Biochemist: The target is the HPt (histidine-containing phosphotransfer) domain-containing protein of Desulfonatronum thiosulfatophilum.

Target sequence: MAPNLLENTQTDQAVSAVFDREGLLRRLMGDEEMVFSIMDMFLKTAAERISELNTRFEKNDMPAIWNEAHAIKGSALNAGFSAIAEVGVRLEQAAKEQDVAHISNLLIELERQYNLAQRFHRQQ

Starting minibinder: MDVWEEIIEEMRKLKKELKELRAEPDSEENRYEIRRVRNKLNILIKLSENLSEEEIEEIRALIEEV

Here is the predicted structure of the unmutated complex.
């Protein structure tokens, strides 16, 4: 009986790391329709912030990169997208350090996490 | 439609709903609905932090009232 639990736990944890549905649902007091609406709105705003991040990165505008990363971190934590929020934290730090190579890699990771979150949203 | 416009319109609807709920008689169901609307508004405000609008600031203050 025990081996089956270990195998399934890995998959559930990966989904939970992308989006904390239970946490958001609890905060919205069981309102399933609003959970979906919040996910949809967050992903649309994230797409626009990611676009702005890329623009600011090409201009080497570190304060603007920090500001956008800060906004993504806050909104992602609030909406339950922990993986995206973690990239936002790292982007804030990299912008403070003016670590251009690290920011470039983090922007790629942010796109990947956004795409995972978008795919998860579409499957519902 | 612009996602920011979608968020603002939703916040306006919830603001109206919250004011109506607060004008109703106090009850367990009334307090539950007020909490539900406030929770939704708080999340929407966090999504729209890049917007600097007087109405958003009014809604922010409204959420914090008892």
């Amino acid at each position: 009986m025990a081996p089956n639990l270990l195998e399934n736990t890995q998959t559930d944890q990966a989904v939970s790391a992308v989006f904390d549905r239970e946490g958001l649902l609890r905060r919205l007091m069981g309102d399933e329709e609003m959970v979906f609406s919040i996910m949809d709105m967050f992903l649309k705003t994230a797409a626009e912030r990611i676009s702005e991040l890329n623009t600011r990165f090409e201009k080497n505008d570190m304060p603007a990169i920090w500001n956008e990363a800060h906004a993504i971190k806050g909104s992602a934590l609030n909406a339950g997208f922990s993986a995206i929020a973690e990239v936002g934290v790292r982007l804030e730090q990299a912008a403070k350090e003016q670590d251009v190579a690290h920011i470039s890699n983090l922007l790629i990771e942010l796109e990947r996490q956004y795409n995972l979150a978008q795919r998860f949203h579409r499957q519902q | 439609m612009d996602v920011w416009e979608e968020i603002i319109e939703e916040m306006r609807k919830l603001k109206k709903e919250l004011k109506e709920l607060r004008a109703e008689p106090d009850s367990e169901e009334n307090r539950y609905e007020i909490r539900r609307v406030r929770n939704k508004l708080n999340i929407l405000i966090k999504l729209s932090e890049n917007l600097s609008e007087e109405e958003i600031e009014e809604i922010r203050a409204l959420i914090e009232e008892v």

Structural biologist: Every structure and binding outcome here is computed rather than measured.

Biochemist: Would you expect lysine in place of the binder's Glu49 to destabilise the complex?

Structural biologist: No, the complex is likely stabilised, and this becomes the parent sequence. Either side chain only grazes the target's Arg49 from a loop, so the contacts don't explain the gain.

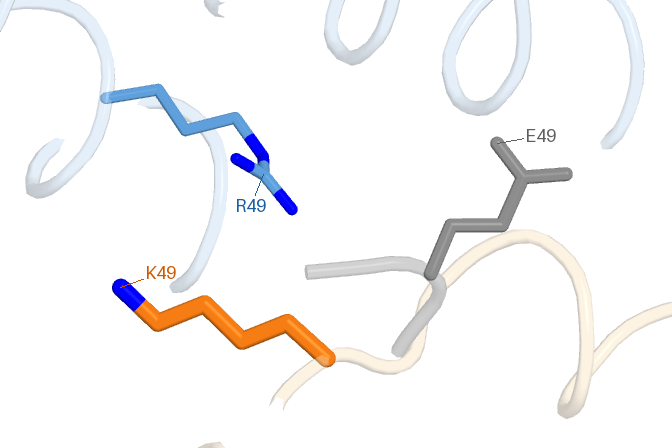
Lysine in place of Glu49 near target Arg49, with the old side chain gray, the new one orange and target residues blue. Throughout, dashed lines are the polar contacts of just the one model drawn; only those that persist from model to model count as bonds in the text.

Biochemist: Do phenylalanines in place of Tyr32 and Arg36, with lysine in place of Arg35, loosen the binder's hold?

Structural biologist: Yes, the predicted hold loosens greatly, leaving no reliable pose. All three original residues, on the second helix, lie against target Met29, and Arg36 forms a salt bridge with target Asp31. Phenylalanine cannot make that bridge, but no mutation is isolated here.

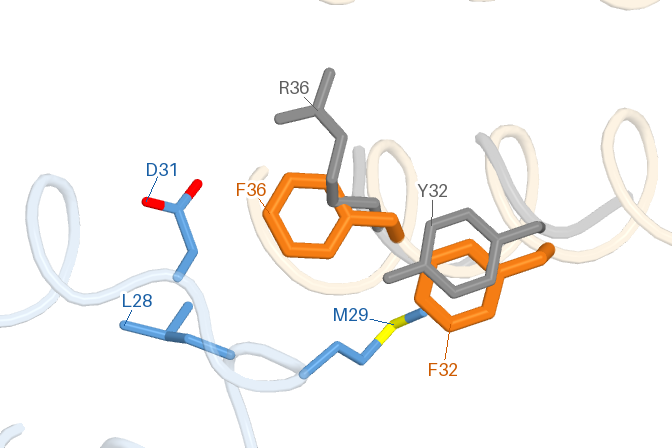
Phenylalanines in place of Tyr32 and Arg36, overlaid on the parent's pose by target Leu28, Met29 and Asp31.

Biochemist: Do tyrosine in place of Arg36 and alanine in place of Lys40 bind the target more firmly than the parent sequence?

Structural biologist: No, far less firmly in the prediction, with no dependable placement. Both positive partners of target Asp31 disappear, which may be the cost. Alanine also has little reach towards target Met34, which Lys40 touches.

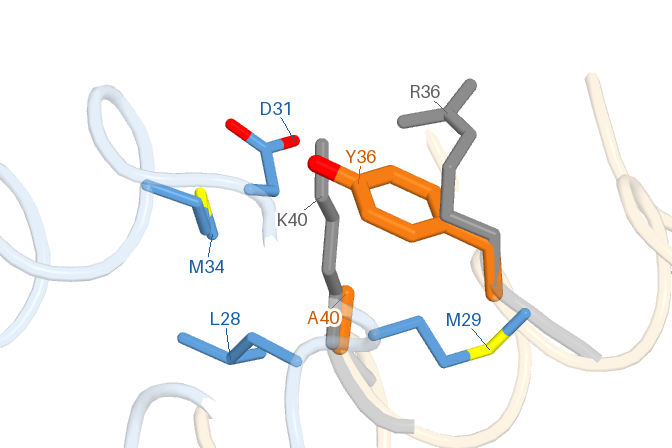
Tyrosine in place of Arg36 and alanine in place of Lys40, overlaid on the parent's pose by target Met29, Asp31 and Met34.

Biochemist: What does tryptophan in place of Leu47 do to affinity?

Structural biologist: It leaves predicted affinity about the same, so the leucine stays. Tryptophan keeps leucine's contacts with the target's Ile38, Phe42 and Ser75, adds Met41 and Ala79, and hydrogen-bonds to Asn78. Binder Lys40 shifts from the target's Asp31 to its Ser37 and Ile38, so gains and losses may cancel.

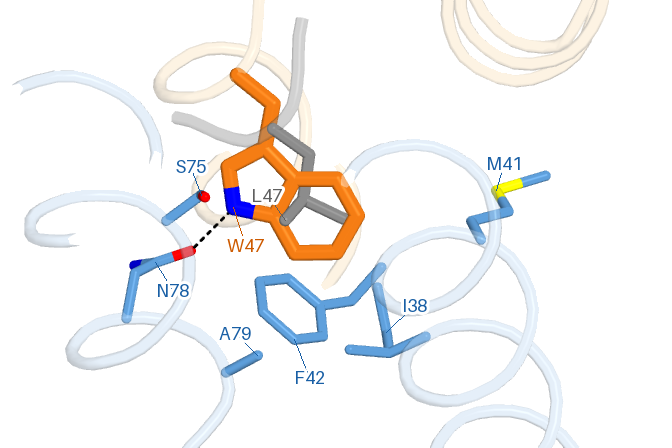
Tryptophan in place of Leu47 among target Ile38, Met41, Phe42, Ser75, Asn78 and Ala79.

Biochemist: Summarise the binding consequence of tryptophan in place of Asn39.

Structural biologist: Reduced binding is predicted. Asparagine hydrogen-bonds to the backbone of target Arg27, whereas tryptophan merely rests against that residue. A small polar group seems to suit this spot better than bulk.

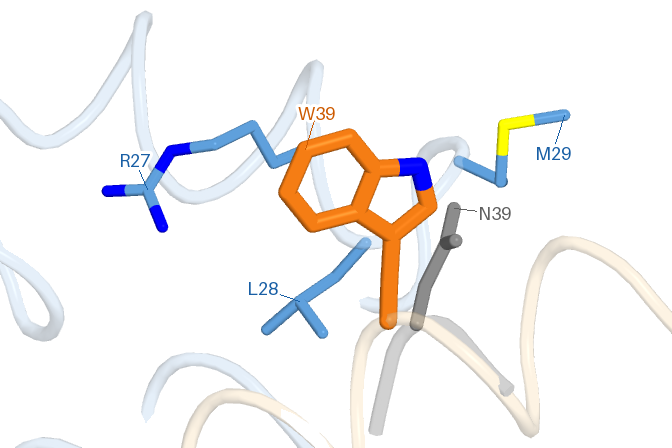
Tryptophan in place of Asn39 beside target Arg27, Leu28 and Met29.

Biochemist: Would asparagine in place of Val3 and valine in place of Glu10 destabilise the complex?

Structural biologist: Yes, it is likely destabilised severely. On the first helix, Val3 nestles against the target's Met41, Lys44 and Thr45. Asparagine hydrogen-bonds to Thr45 and the Met41 backbone, which may poorly repay the lost nonpolar packing and the cost of shedding water. Binder position 10 only skims Met41 either way, though it could share the blame.

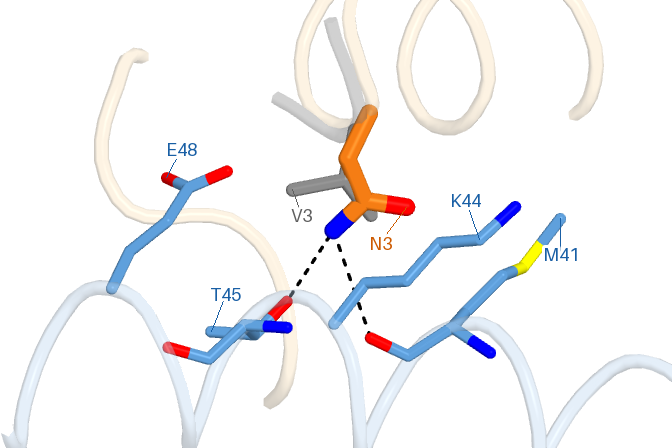
Asparagine in place of Val3 by target Met41, Lys44, Thr45 and Glu48.

Biochemist: Would alanine in place of Glu10, proline in place of Tyr32 and glutamate in place of Lys40 loosen the hold?

Structural biologist: Yes, drastically, with no convincing pose predicted. Glutamate would put like charge where Lys40 pairs with target Asp31, and proline could disturb the helix where Tyr32 meets target Met29. Glu10 has little contact to lose.

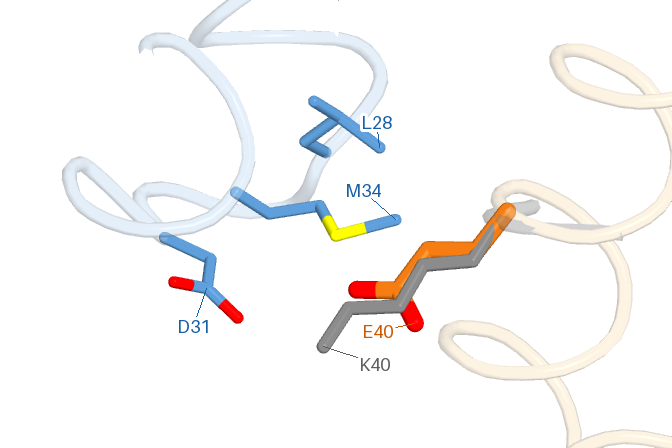
Glutamate in place of Lys40, overlaid on the parent's pose by target Leu28, Asp31 and Met34.

Biochemist: Is the target held more firmly with alanine in place of Ile43 and glutamate in place of Lys49?

Structural biologist: No, the modelled grip is much weaker. Ile43 fits against the target's Leu28, Ile38 and Asn78; alanine keeps only Ile38 and a backbone hydrogen bond to Asn78. Glutamate gains a salt bridge to target Arg49 but nears target Glu68. It also undoes the first step, so lost packing is probably only part of the explanation.

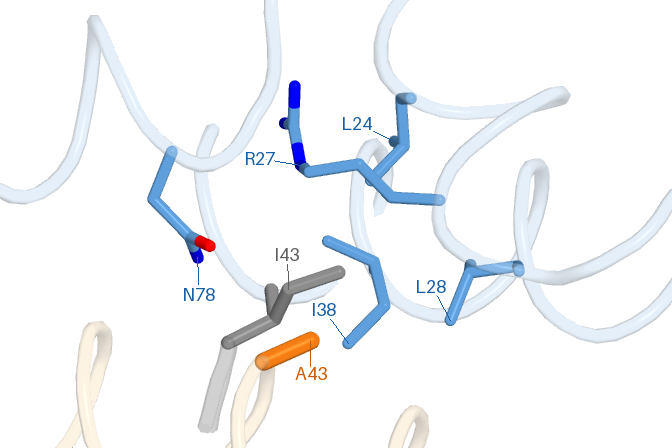
Alanine in place of Ile43 facing target Leu28, Ile38 and Asn78.

Biochemist: How does affinity respond to aspartate in place of Glu6, lysine in place of Glu10 and arginine in place of Tyr32?

Structural biologist: Predicted affinity falls steeply, and the binder's position becomes uncertain. Shorter aspartate may miss Glu6's salt bridge to target Lys44, lysine adds positive charge near target Met41, and arginine removes the ring lying on target Met29. Any could contribute.

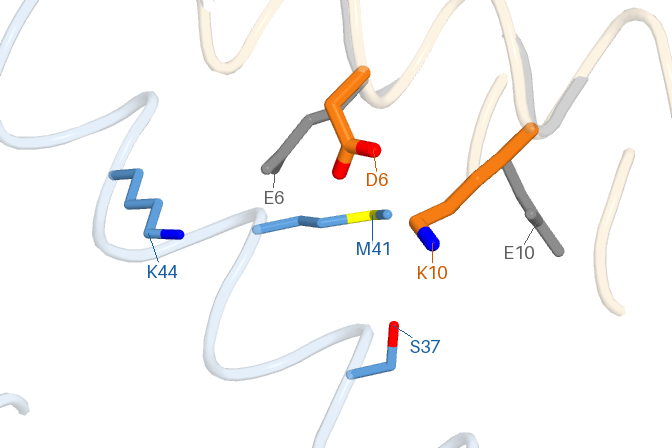
Aspartate in place of Glu6 and lysine in place of Glu10, overlaid on the parent's pose by target Ser37, Met41 and Lys44.

Biochemist: Sum up the effect of asparagine in place of Lys40.

Structural biologist: Computed binding is greatly reduced, without a trustworthy pose. This single mutation shows that the position matters. Short, neutral asparagine presumably replaces neither lysine's charge beside target Asp31 nor its long carbon chain against target Met34.

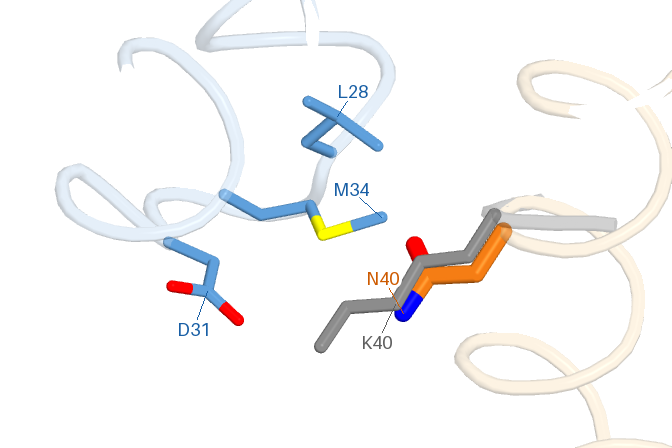
Asparagine in place of Lys40, overlaid on the parent's pose by target Leu28, Asp31 and Met34.

Biochemist: Would you expect aspartate in place of Glu10, lysine in place of Arg36 and arginine in place of Ser48 to destabilise the complex?

Structural biologist: Yes, it is likely destabilised. Lys36 keeps the contact with target Met29 but loses the bridge to target Asp31. Asp10 now presses on target Met41, perhaps a poor neighbour for a charge, while binder Val3 loses that contact. Binder position 48 still only brushes target Arg49.

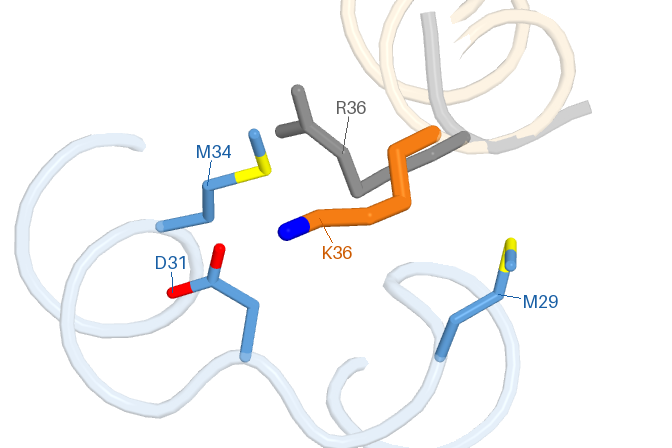
Lysine in place of Arg36 near target Met29, Asp31 and Met34.

Biochemist: Does the hold loosen with threonine in place of Ile43 and glutamine in place of Leu47?

Structural biologist: Yes, the predicted hold is far looser, with no credible pose. The original pair covers the target's Leu28, Ile38 and Phe42, a hydrophobic patch that probably suits polar replacements badly.

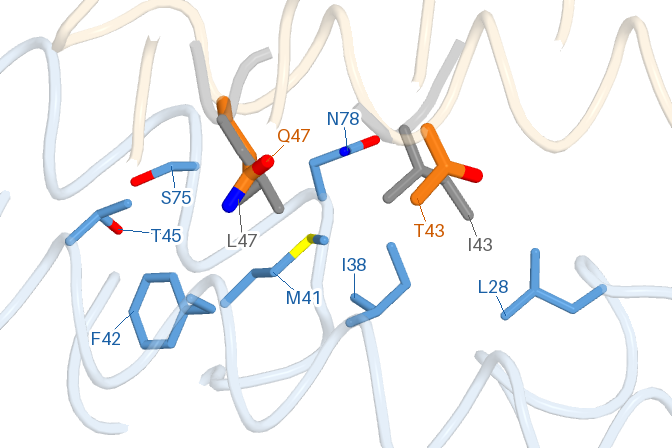
Threonine in place of Ile43 and glutamine in place of Leu47, overlaid on the parent's pose by target Leu28, Ile38 and Phe42.

Biochemist: Do histidine in place of Ile43 and leucine in place of Lys46 give a firmer grip?

Structural biologist: No, a far weaker one is predicted, and no placement is convincing. Histidine's flat, polar ring may fit poorly where isoleucine meets target Leu28 and Ile38. Lys46's contact with target Asn78 is also at stake.

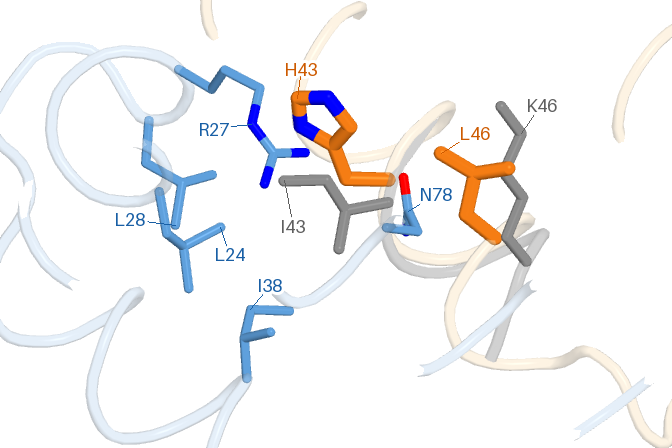
Histidine in place of Ile43 and leucine in place of Lys46, overlaid on the parent's pose by target Leu28, Ile38 and Asn78.

Biochemist: What happens to affinity with histidine in place of Asn42?

Structural biologist: Predicted affinity is essentially unchanged, and the parent sequence stands. Both residues hardly reach target Asn78, suggesting a peripheral position.

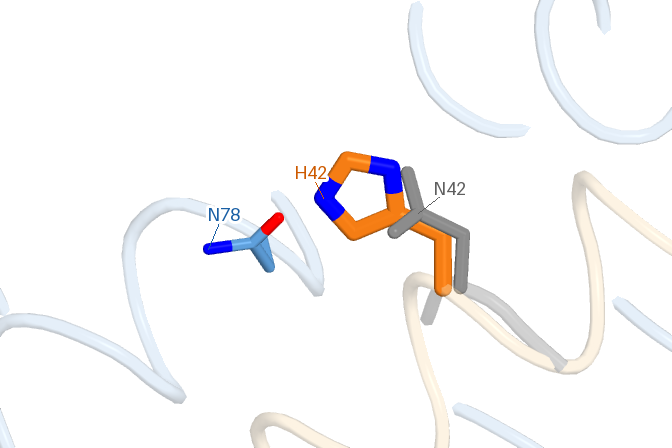
Histidine in place of Asn42 near target Asn78.

Biochemist: Summarise the effect of methionine in place of Glu10 with lysine in place of Arg36.

Structural biologist: Enhanced binding is predicted, and both enter the parent sequence. Where glutamate only skims target Met41, flexible, nonpolar methionine settles against both it and target Met34. Binder Leu44 also gains Met41. Lys36 again keeps target Met29 without the salt bridge, so the added packing is the likelier cause, though it is not isolated.

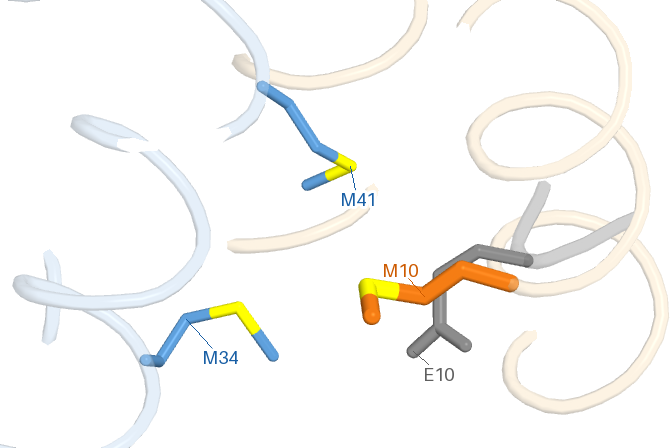
Methionine in place of Glu10 against target Met34 and Met41.

Biochemist: Would isoleucine in place of Val3, phenylalanine in place of Leu14 and alanine in place of Lys46 destabilise the complex?

Structural biologist: No, it is likely stabilised, and all three carry forward. Ile3 keeps valine's contacts with the target's Met41, Lys44 and Thr45, and Ala46 still touches target Asn78. Phe14 reaches target Met34, where leucine has no consistent contact. Broader nonpolar coverage plausibly helps, although binder Leu47 slips off target Ile38.

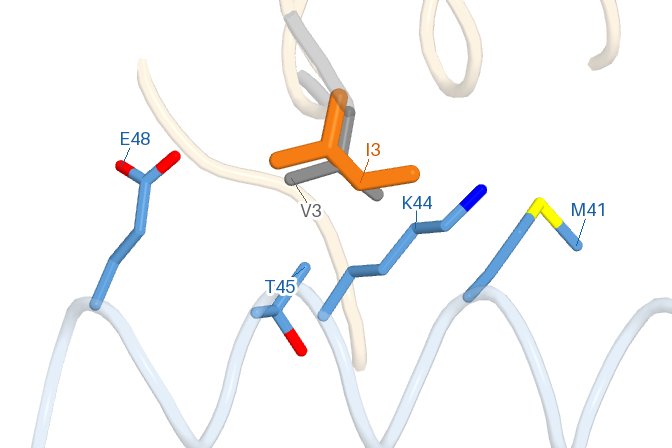
Isoleucine in place of Val3 by target Met41, Lys44, Thr45 and Glu48.

Biochemist: Would aspartate in place of Asn42 and tyrosine in place of Lys49 loosen the hold?

Structural biologist: Yes, it loosens in the prediction. Asp42 loses the faint contact with target Asn78, while Tyr49 trades a glancing touch on the target's Arg49 for packing on its His70 and Ala71. These contacts don't explain the decline.

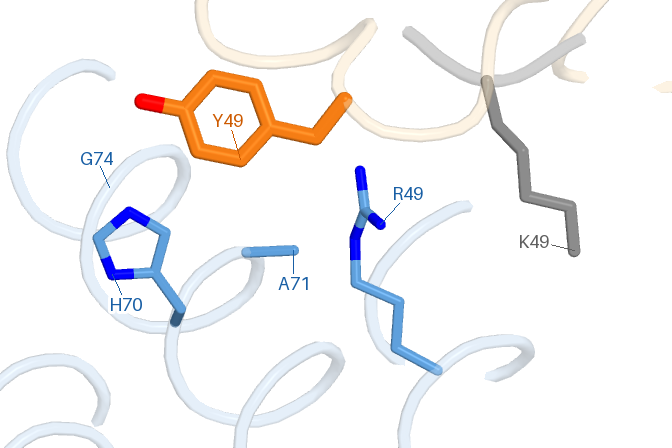
Tyrosine in place of Lys49, with the parent overlaid on the new pose, by target Arg49, His70 and Ala71.

Biochemist: Does glutamine in place of Arg35 hold the target more firmly?

Structural biologist: No, about as firmly in the prediction, so arginine stays. Both lie against target Met29, suggesting that this contact needs no charge.

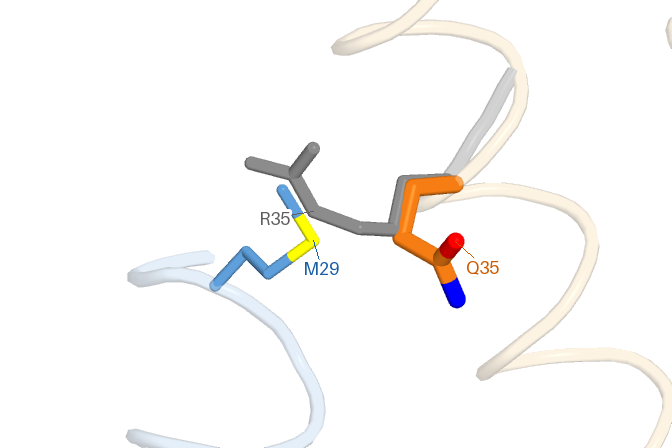
Glutamine in place of Arg35 beside target Met29.

Biochemist: Which design is best overall?

Structural biologist: The parent sequence carrying Ile3, Met10, Phe14, Lys36, Ala46 and Lys49, which is predicted to bind far better than the start.

Final sequence: MDIWEEIIEMMRKFKKELKELRAEPDSEENRYEIRKVRNKLNILIALSKNLSEEEIEEIRALIEEV

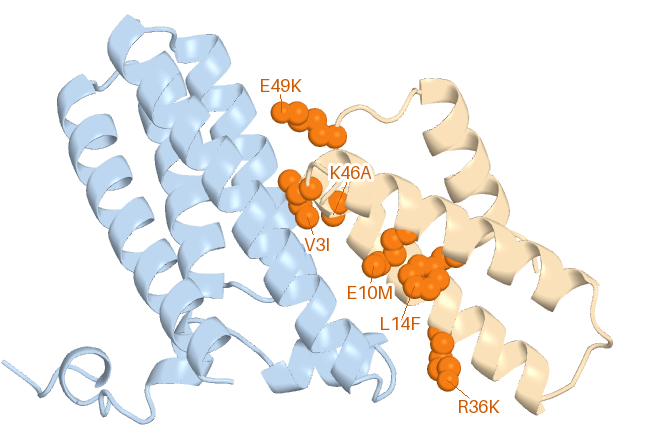
The whole final complex, with the target pale blue, the binder pale orange and side chains that differ from the start as orange spheres.

Biochemist: What does this target want from a binder?

Structural biologist: The predictions favor nonpolar coverage of the target's Leu28, Met34, Ile38, Met41 and Phe42. The binder's first helix supplies Ile3, Ile7, Met10 and Phe14, and its second supplies Ile43, Leu44 and Leu47. Alongside, binder Trp4 meets the target's Thr45, Glu48 and Arg49, while binder Tyr32, Arg35 and Lys36 surround target Met29.

They also favor two polar anchors: a long, positive side chain at binder position 40 for target Asp31, and asparagine at 39 for the target's Arg27 backbone. Binder positions 35 and 42 tolerate some change. Avoid shortening and neutralising Lys40, or adding bulk at 39. Combinations that shrink Ile43 or make positions 3, 43 or 47 polar fare badly too, and extra contacts alone, as with tryptophan at 47, need not improve predicted binding.